# Editing a minibinder against a peanut cystatin

The target was the cystatin domain-containing protein from Arachis hypogaea.

Target sequence: MATPSTEIIGGWNVIKDLSSPTVTEVAIFAIEKGSTDLKLERVLHGQSQVVSGFQYLLVLSATTGNESNKYLAIVLQPANKESELIFFAPYLI

Starting binder sequence: LSAAEARRERKKRILRATLASHKERRESLEREARRKGDPELMRLVRHLWKIYRVLRRAAEPTLRSN

A model of the two together, with the target as the first chain:
């Protein structure tokens, strides 16, 4: 799998193209694994790190009914293995 | 440890490592931004700081649970 276009800043890379298919697929995975009734609205921020595979840190907006809220997600995408949701929680300032 | 417990502990380890590496990277970028007087890099650093603080607060209950 190719990485999204990102600006390299050491270990963690800030993702520039938040609407790419790769980032969108990871965000949908996180929403589906982290909730039962949320629908992805938009990726608001993302970072990736090369491990044996990739690790993503995302800030997402997602809806339930008519309400839109923000969420944090950490997804591990190991090389040659299924993705795993590591952490999912409301993004509360 | 049961399989479920082992999986939970592994996720905690990854979450702790994520917090530590994010903090370290942000602090390094902050030193660089101040040294160079780079306002665009400082804006990025402030944004990353906000995300780190929210993540740390959100992660606390998970990291404290047994």
């Amino acid at each position: 799998m190719a990485t999204p276009s990102t600006e390299i800043i050491g270990g963690w890379n800030v993702i520039k193209d938040l609407s790419s298919p790769t980032v969108t697929e990871v965000a949908i995975f996180a929403i589906e694994k982290g909730s039962t009734d949320l629908k992805l609205e938009r990726v608001l921020h993302g970072q990736s790190q090369v491990v044996s595979g990739f690790q993503y840190l995302l800030v997402l907006s997602a809806t339930t009914g008519n309400e839109s809220n923000k969420y944090l997600a950490i997804v591990l995408q190991p090389a040659n293995k299924e993705s795993e949701l590591i952490f999912f929680a409301p993004y509360l300032i | 440890l049961s399989a479920a417990e082992a999986r939970r502990e592994r996720k905690k380890r990854i979450l702790r490592a994520t917090l530590a590496s994010h903090k370290e990277r942000r602090e390094s970028l902050e030193r660089e931004a101040r040294r160079k007087g780079d306002p665009e890099l400082m804006r990025l650093v402030r944004h990353l700081w906000k995300i780190y603080r929210v993540l740390r607060r959100a992660a606390e209950p998970t990291l404290r649970s047994n």

Every structure and binding outcome here was computed rather than measured.

## I14F and I51L

The first mutant put I14F and I51L into the starting design, the initial template, and was a far poorer predicted binder. In the template, binder I14 on helix 1 rested against target I86, and I51 on helix 2 against target H45 and V59. The mutant could not be placed reliably. Both replacements were hydrophobic, so shape may have mattered.

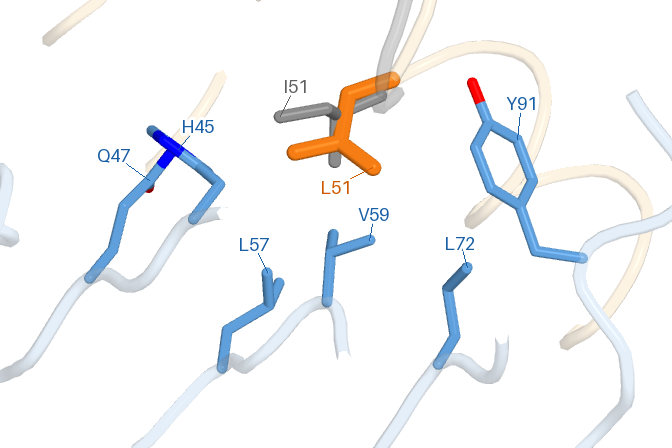
I51L near target H45, V59 and Y91, with the old side chain gray, the new one orange and target residues blue. Dashes in these pictures mark polar contacts in a single prediction; the text follows the consensus of the predictions, so the two can differ.

## K11R, K50L and R57F

With K11R, K50L and R57F, the modelled interaction got much weaker. R11 formed a salt bridge with target E84, and L50 settled against target Y91 and I93. However, two hydrogen bonds to the target backbone disappeared, from K11 to L85 and from R57 to L92. Those losses may have outweighed the gains.

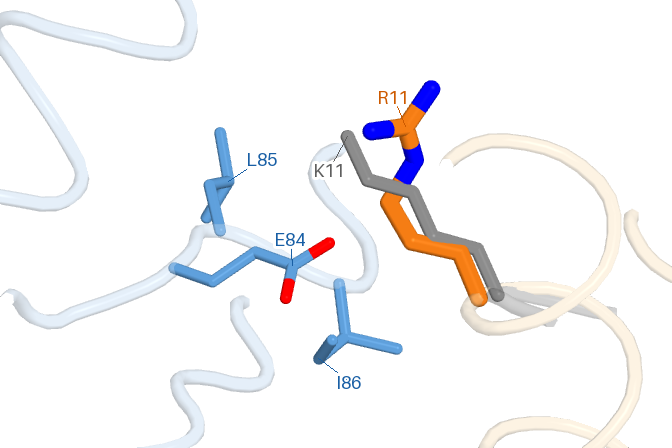
K11R beside target E84, L85 and I86.

## L15F and T18I

The predicted effect of L15F and T18I, both on helix 1, was strongly negative. L15 had leaned on target F87, while T18 touched target W12 and I74 and hydrogen-bonded to Q55. Isoleucine lacks the hydroxyl for that bond, but with no trustworthy model of the complex, neither edit could be singled out.

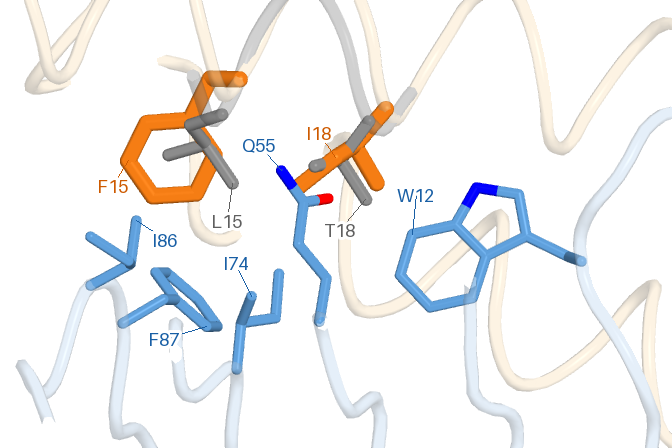
T18I and L15F among target W12, Q55, I74 and F87.

## L15Y, R25A and L44F

Combining L15Y, R25A and L44F gave a far poorer predicted binder. Its position on the target was uncertain. Alanine could not supply R25's side-chain hydrogen bond to the backbone of target I9, and tyrosine may have crowded target F87. Binder L44 had only grazed target V14.

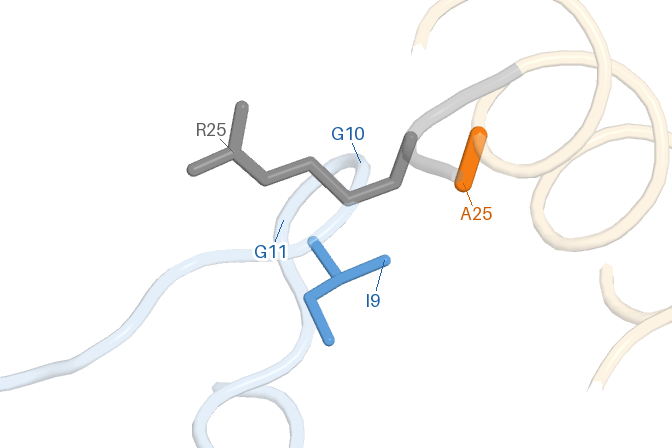
R25A next to target I9, G10 and G11.

## L48G and L55V

The mutant carrying L48G and L55V on helix 2 was expected to be a weaker binder. L55 had covered a hydrophobic patch on the target's strands, made of L72, I74 and F87, but the shorter valine reached only L72. Glycine gave up L48's light contacts and may also have loosened the helix.

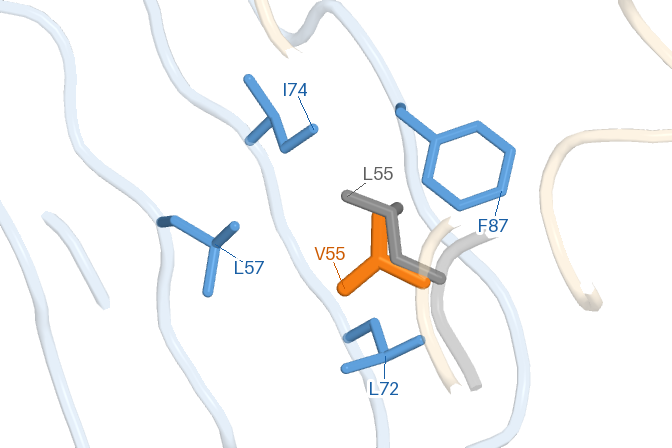
L55V with target L57, L72, I74 and F87.

## L55I and R57P

Introducing L55I and R57P made the modelled interaction weaker. I55 kept target L72 and F87 but lost I74, and P57 dropped the hydrogen bond to the backbone of target L92. Proline also tends to disrupt helices, another possible cost.

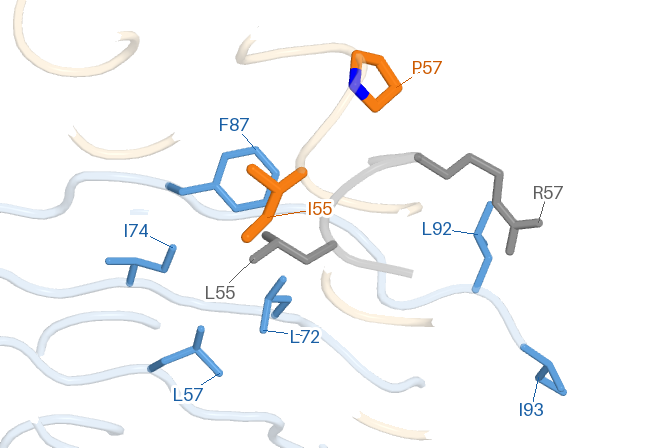
L55I and R57P near target L72, I74, F87 and L92.

## I14S and A58I

Together, I14S and A58I had a large negative predicted effect. No dependable binding arrangement emerged. Serine plausibly offered too little hydrophobic surface to target I86, while isoleucine may have been too bulky where binder A58 had sat against target F87.

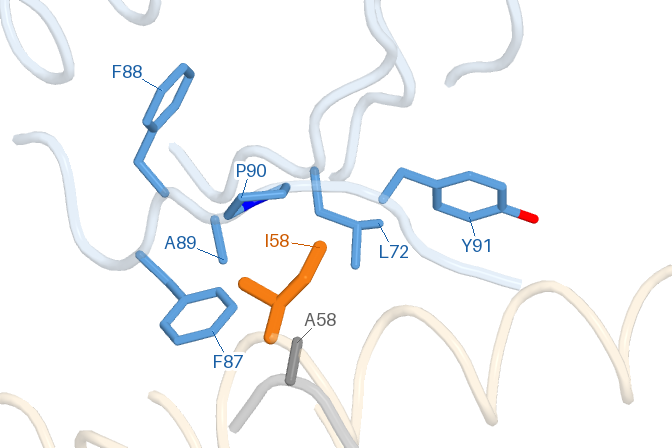
A58I laid onto the template's pose, near target F87, A89, P90 and Y91.

## L44I, L48K and V54I

Three helix 2 edits, L44I, L48K and V54I, produced a poorer predicted binder. K48 added hydrogen bonds to target Q47 and the backbone of target W12. Meanwhile, I44 lost a faint touch on target V14, and I54 held target Y91 but not L92. These mixed changes did not clearly explain the result.

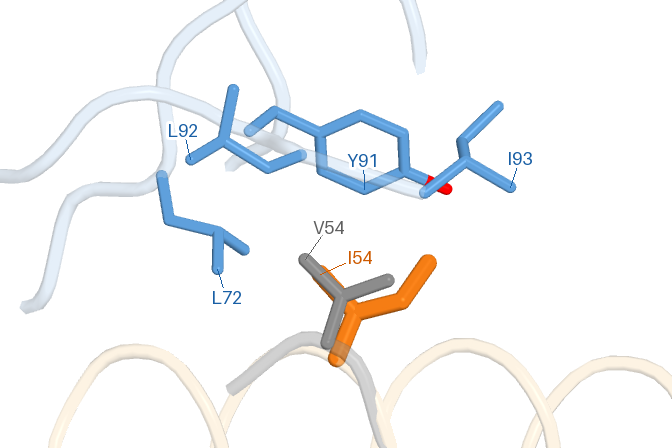
V54I alongside target L72, Y91, L92 and I93.

## S21T and H47E

With S21T and H47E, the modelled interaction got stronger, and this mutant became the template. On helix 1, S21 had hydrogen-bonded to target W12, whereas T21, with its extra methyl group, lay against target I9 and G10. On helix 2, H47's hydrogen bond to target H45 gave way to one between E47 and target Y91, whose hydroxyl is a natural partner for a carboxylate.

Elsewhere, binder I51 gained target L57 and L72, although K11 lost its bond to target L85. Improved hydrophobic packing may have helped, but neither edit was tested alone.

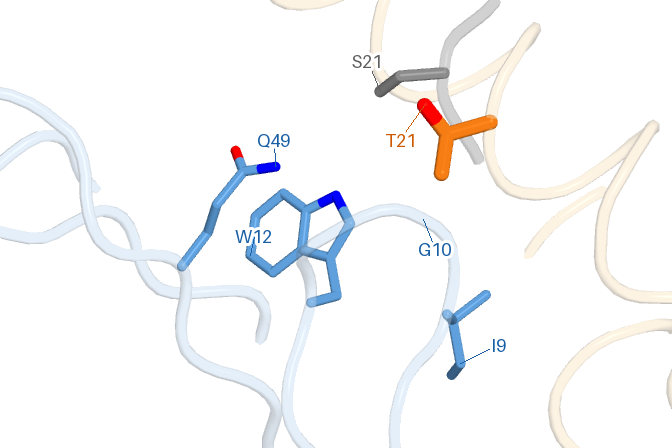
S21T near target I9, G10, W12 and Q49.

## E47A and A58G

Adding E47A and A58G to the new template gave a far poorer predicted binder. A47 could not hydrogen-bond to target Y91, G58 scarcely reached target F87, and binder A59 lost F87 too. Even alanine's lone methyl group may have been useful here, both for meeting the aromatic ring and for steadying the helix.

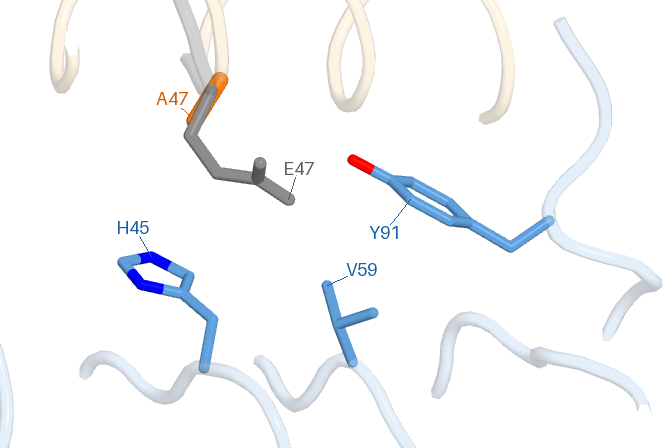
E47A with target H45, V59 and Y91.

## I51Y and R57Y

For I51Y and R57Y, the predicted effect was sharply negative. I51 had nestled among target H45, L57, V59, L72 and Y91, but tyrosine retained only H45 and V59, suggesting that its ring fitted poorly. Y57 merely brushed target I93 and lost the backbone bond to target L92.

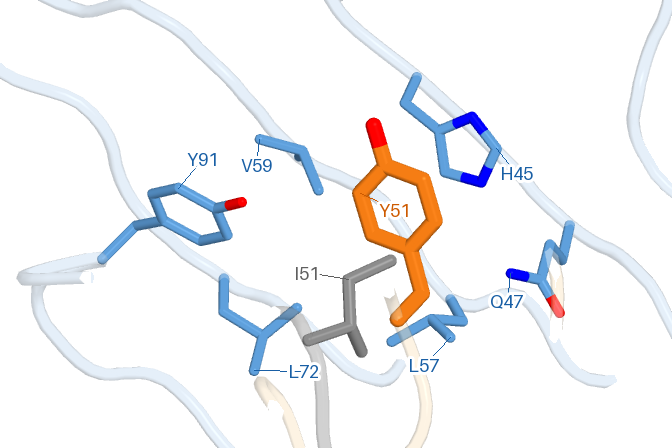
I51Y among target H45, L57, V59, L72 and Y91.

## I14S and K50L

The I14S and K50L mutant was expected to be a much weaker binder. S14 still touched target I86 and even added a hydrogen bond to target Q55, while L50 gave up K50's contact with target I93. Binder E47 also lost its bond to target Y91. The new polar contact apparently could not compensate.

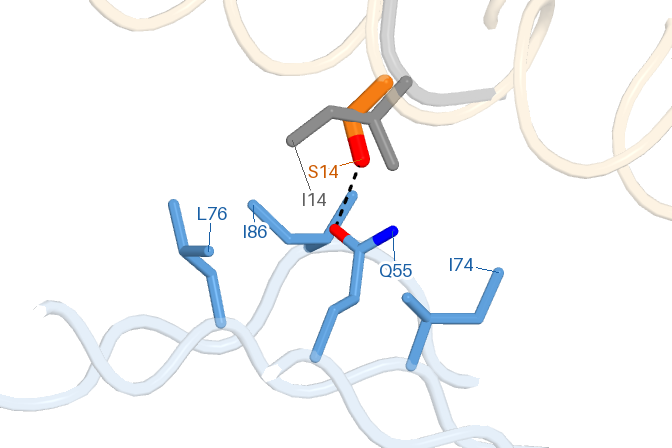
I14S beside target Q55, I74, L76 and I86.

## I14L and E32Q

The modelled interaction got far weaker with I14L and E32Q. Leucine still met target I86, but the binder shifted, separating its L15 from target I86, R25 from target I9 and E47 from target Y91. Position 32 had no lasting target contact before or after. That pointed to the altered branching at position 14, though the lost charge could also have mattered.

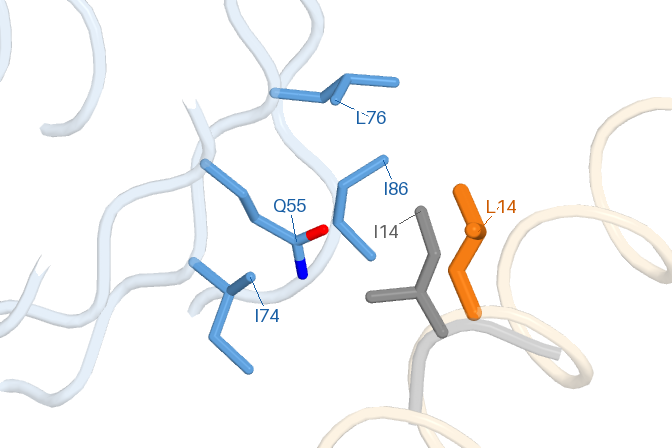
I14L near target Q55, I74, L76 and I86.

## A3P, H22Q and V54I

The combination of A3P, H22Q and V54I was a better predicted binder and became the next template. On helix 1, Q22 preserved histidine's contact with target W12 and its hydrogen bond to Q47, while also reaching target L57. I54 exchanged target L72 for L92, lying along the target's Y91–I93 loop. P3 stayed off the interface, and binder K11 regained its bond to target L85.

V54I had also appeared in a poorer mutant, so it was no guarantee of improvement, and the credit here could not be divided.

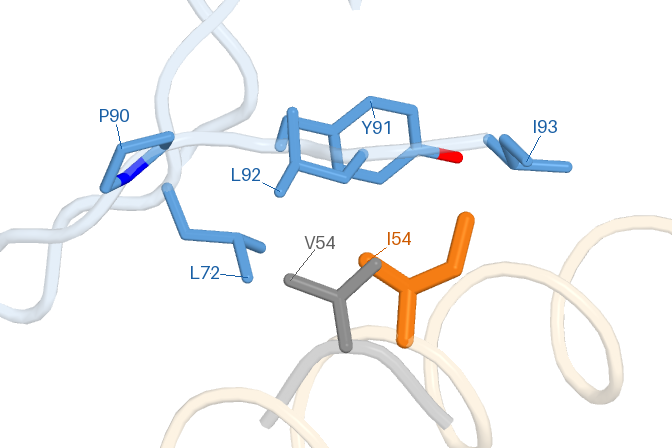
V54I next to target L72, Y91, L92 and I93.

## I14F, R57H and A59Q

On this template, I14F, R57H and A59Q had a strongly negative predicted effect. F14 touched target Q55 as well as I86, but H57 lost the bond to target L92 and Q59 left target F87. A looser grip near the end of helix 2 was one plausible cause.

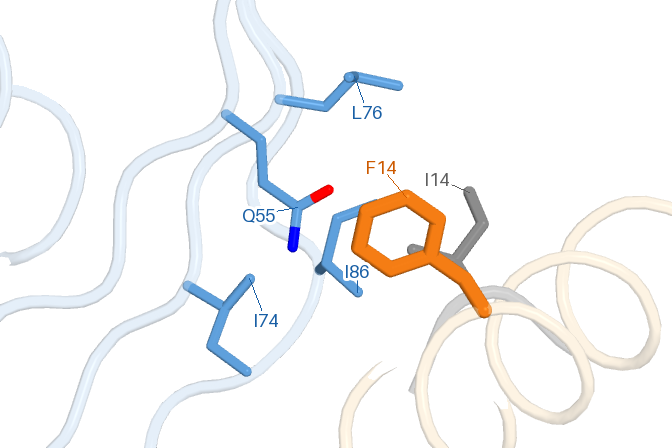
I14F with target Q55, I74, L76 and I86.

## I14V, R25A and L44F

A mutant with I14V, R25A and L44F was expected to be a weaker binder. V14 stayed on target I86, and F44 on target V14. The clearest loss was R25's hydrogen bond, by now to the backbone of target W12, as alanine only skimmed target I8.

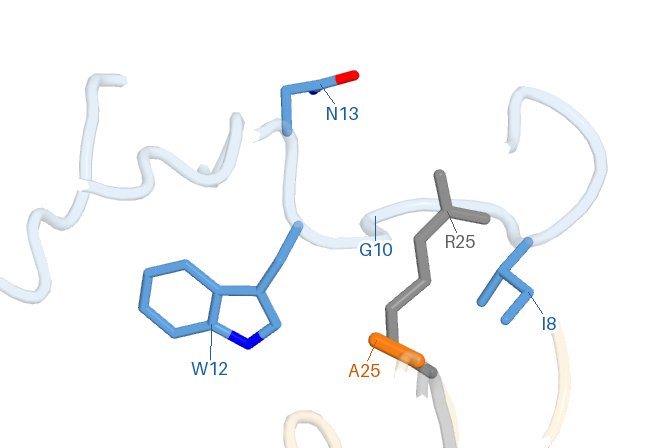
R25A near target I8, G10, W12 and N13.

## The final design

The best predicted binder carried S21T and H47E, followed by A3P, H22Q and V54I.

Final sequence: LSPAEARRERKKRILRATLATQKERRESLEREARRKGDPELMRLVRELWKIYRILRRAAEPTLRSN

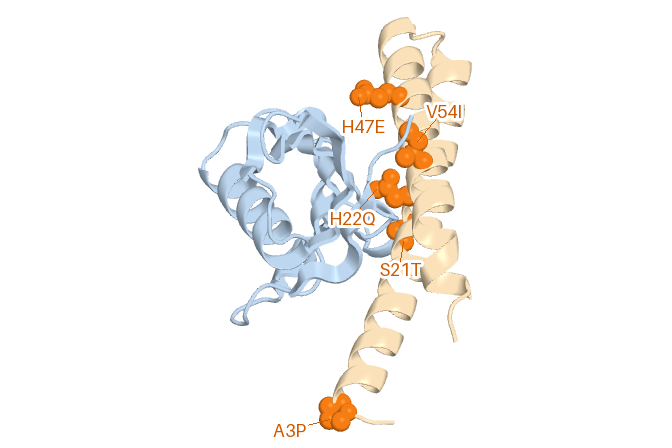
The whole final complex, with the target pale blue, the binder pale orange and side chains that differ from the start as orange spheres.

## What this target wants

The predictions favored two helices laying closely fitted aliphatic side chains across the target's strands: binder I14 on target I86, I51 on H45, and L55 on L72 and F87. Binder L15 and the small A58 and A59 also gathered around target F87, while binder I54 and K50 met the target's terminal loop.

The favored polar side chains were threonines at 18 and 21, hydrogen-bonding to target Q55 and W12 respectively, and glutamine at 22, bonding to target Q47. Long basic residues supplied further anchors. Binder R10 paired with target E84, and K11, R25 and R57 bonded to the target backbone at L85, W12 and L92. E47 was retained, but its bond to target Y91 did not persist, leaving its role uncertain.

Because edits always came in groups, lessons about single positions remain inferences. Still, every mutant that replaced binder I14 or R57 was a poorer predicted binder, as were those that altered L15, R25, I51, L55 or A58. The predictions favored keeping these shapes and backbone bonds, and avoiding aromatic substitutes at those sites or glycine and proline along the contacting stretch of helix 2.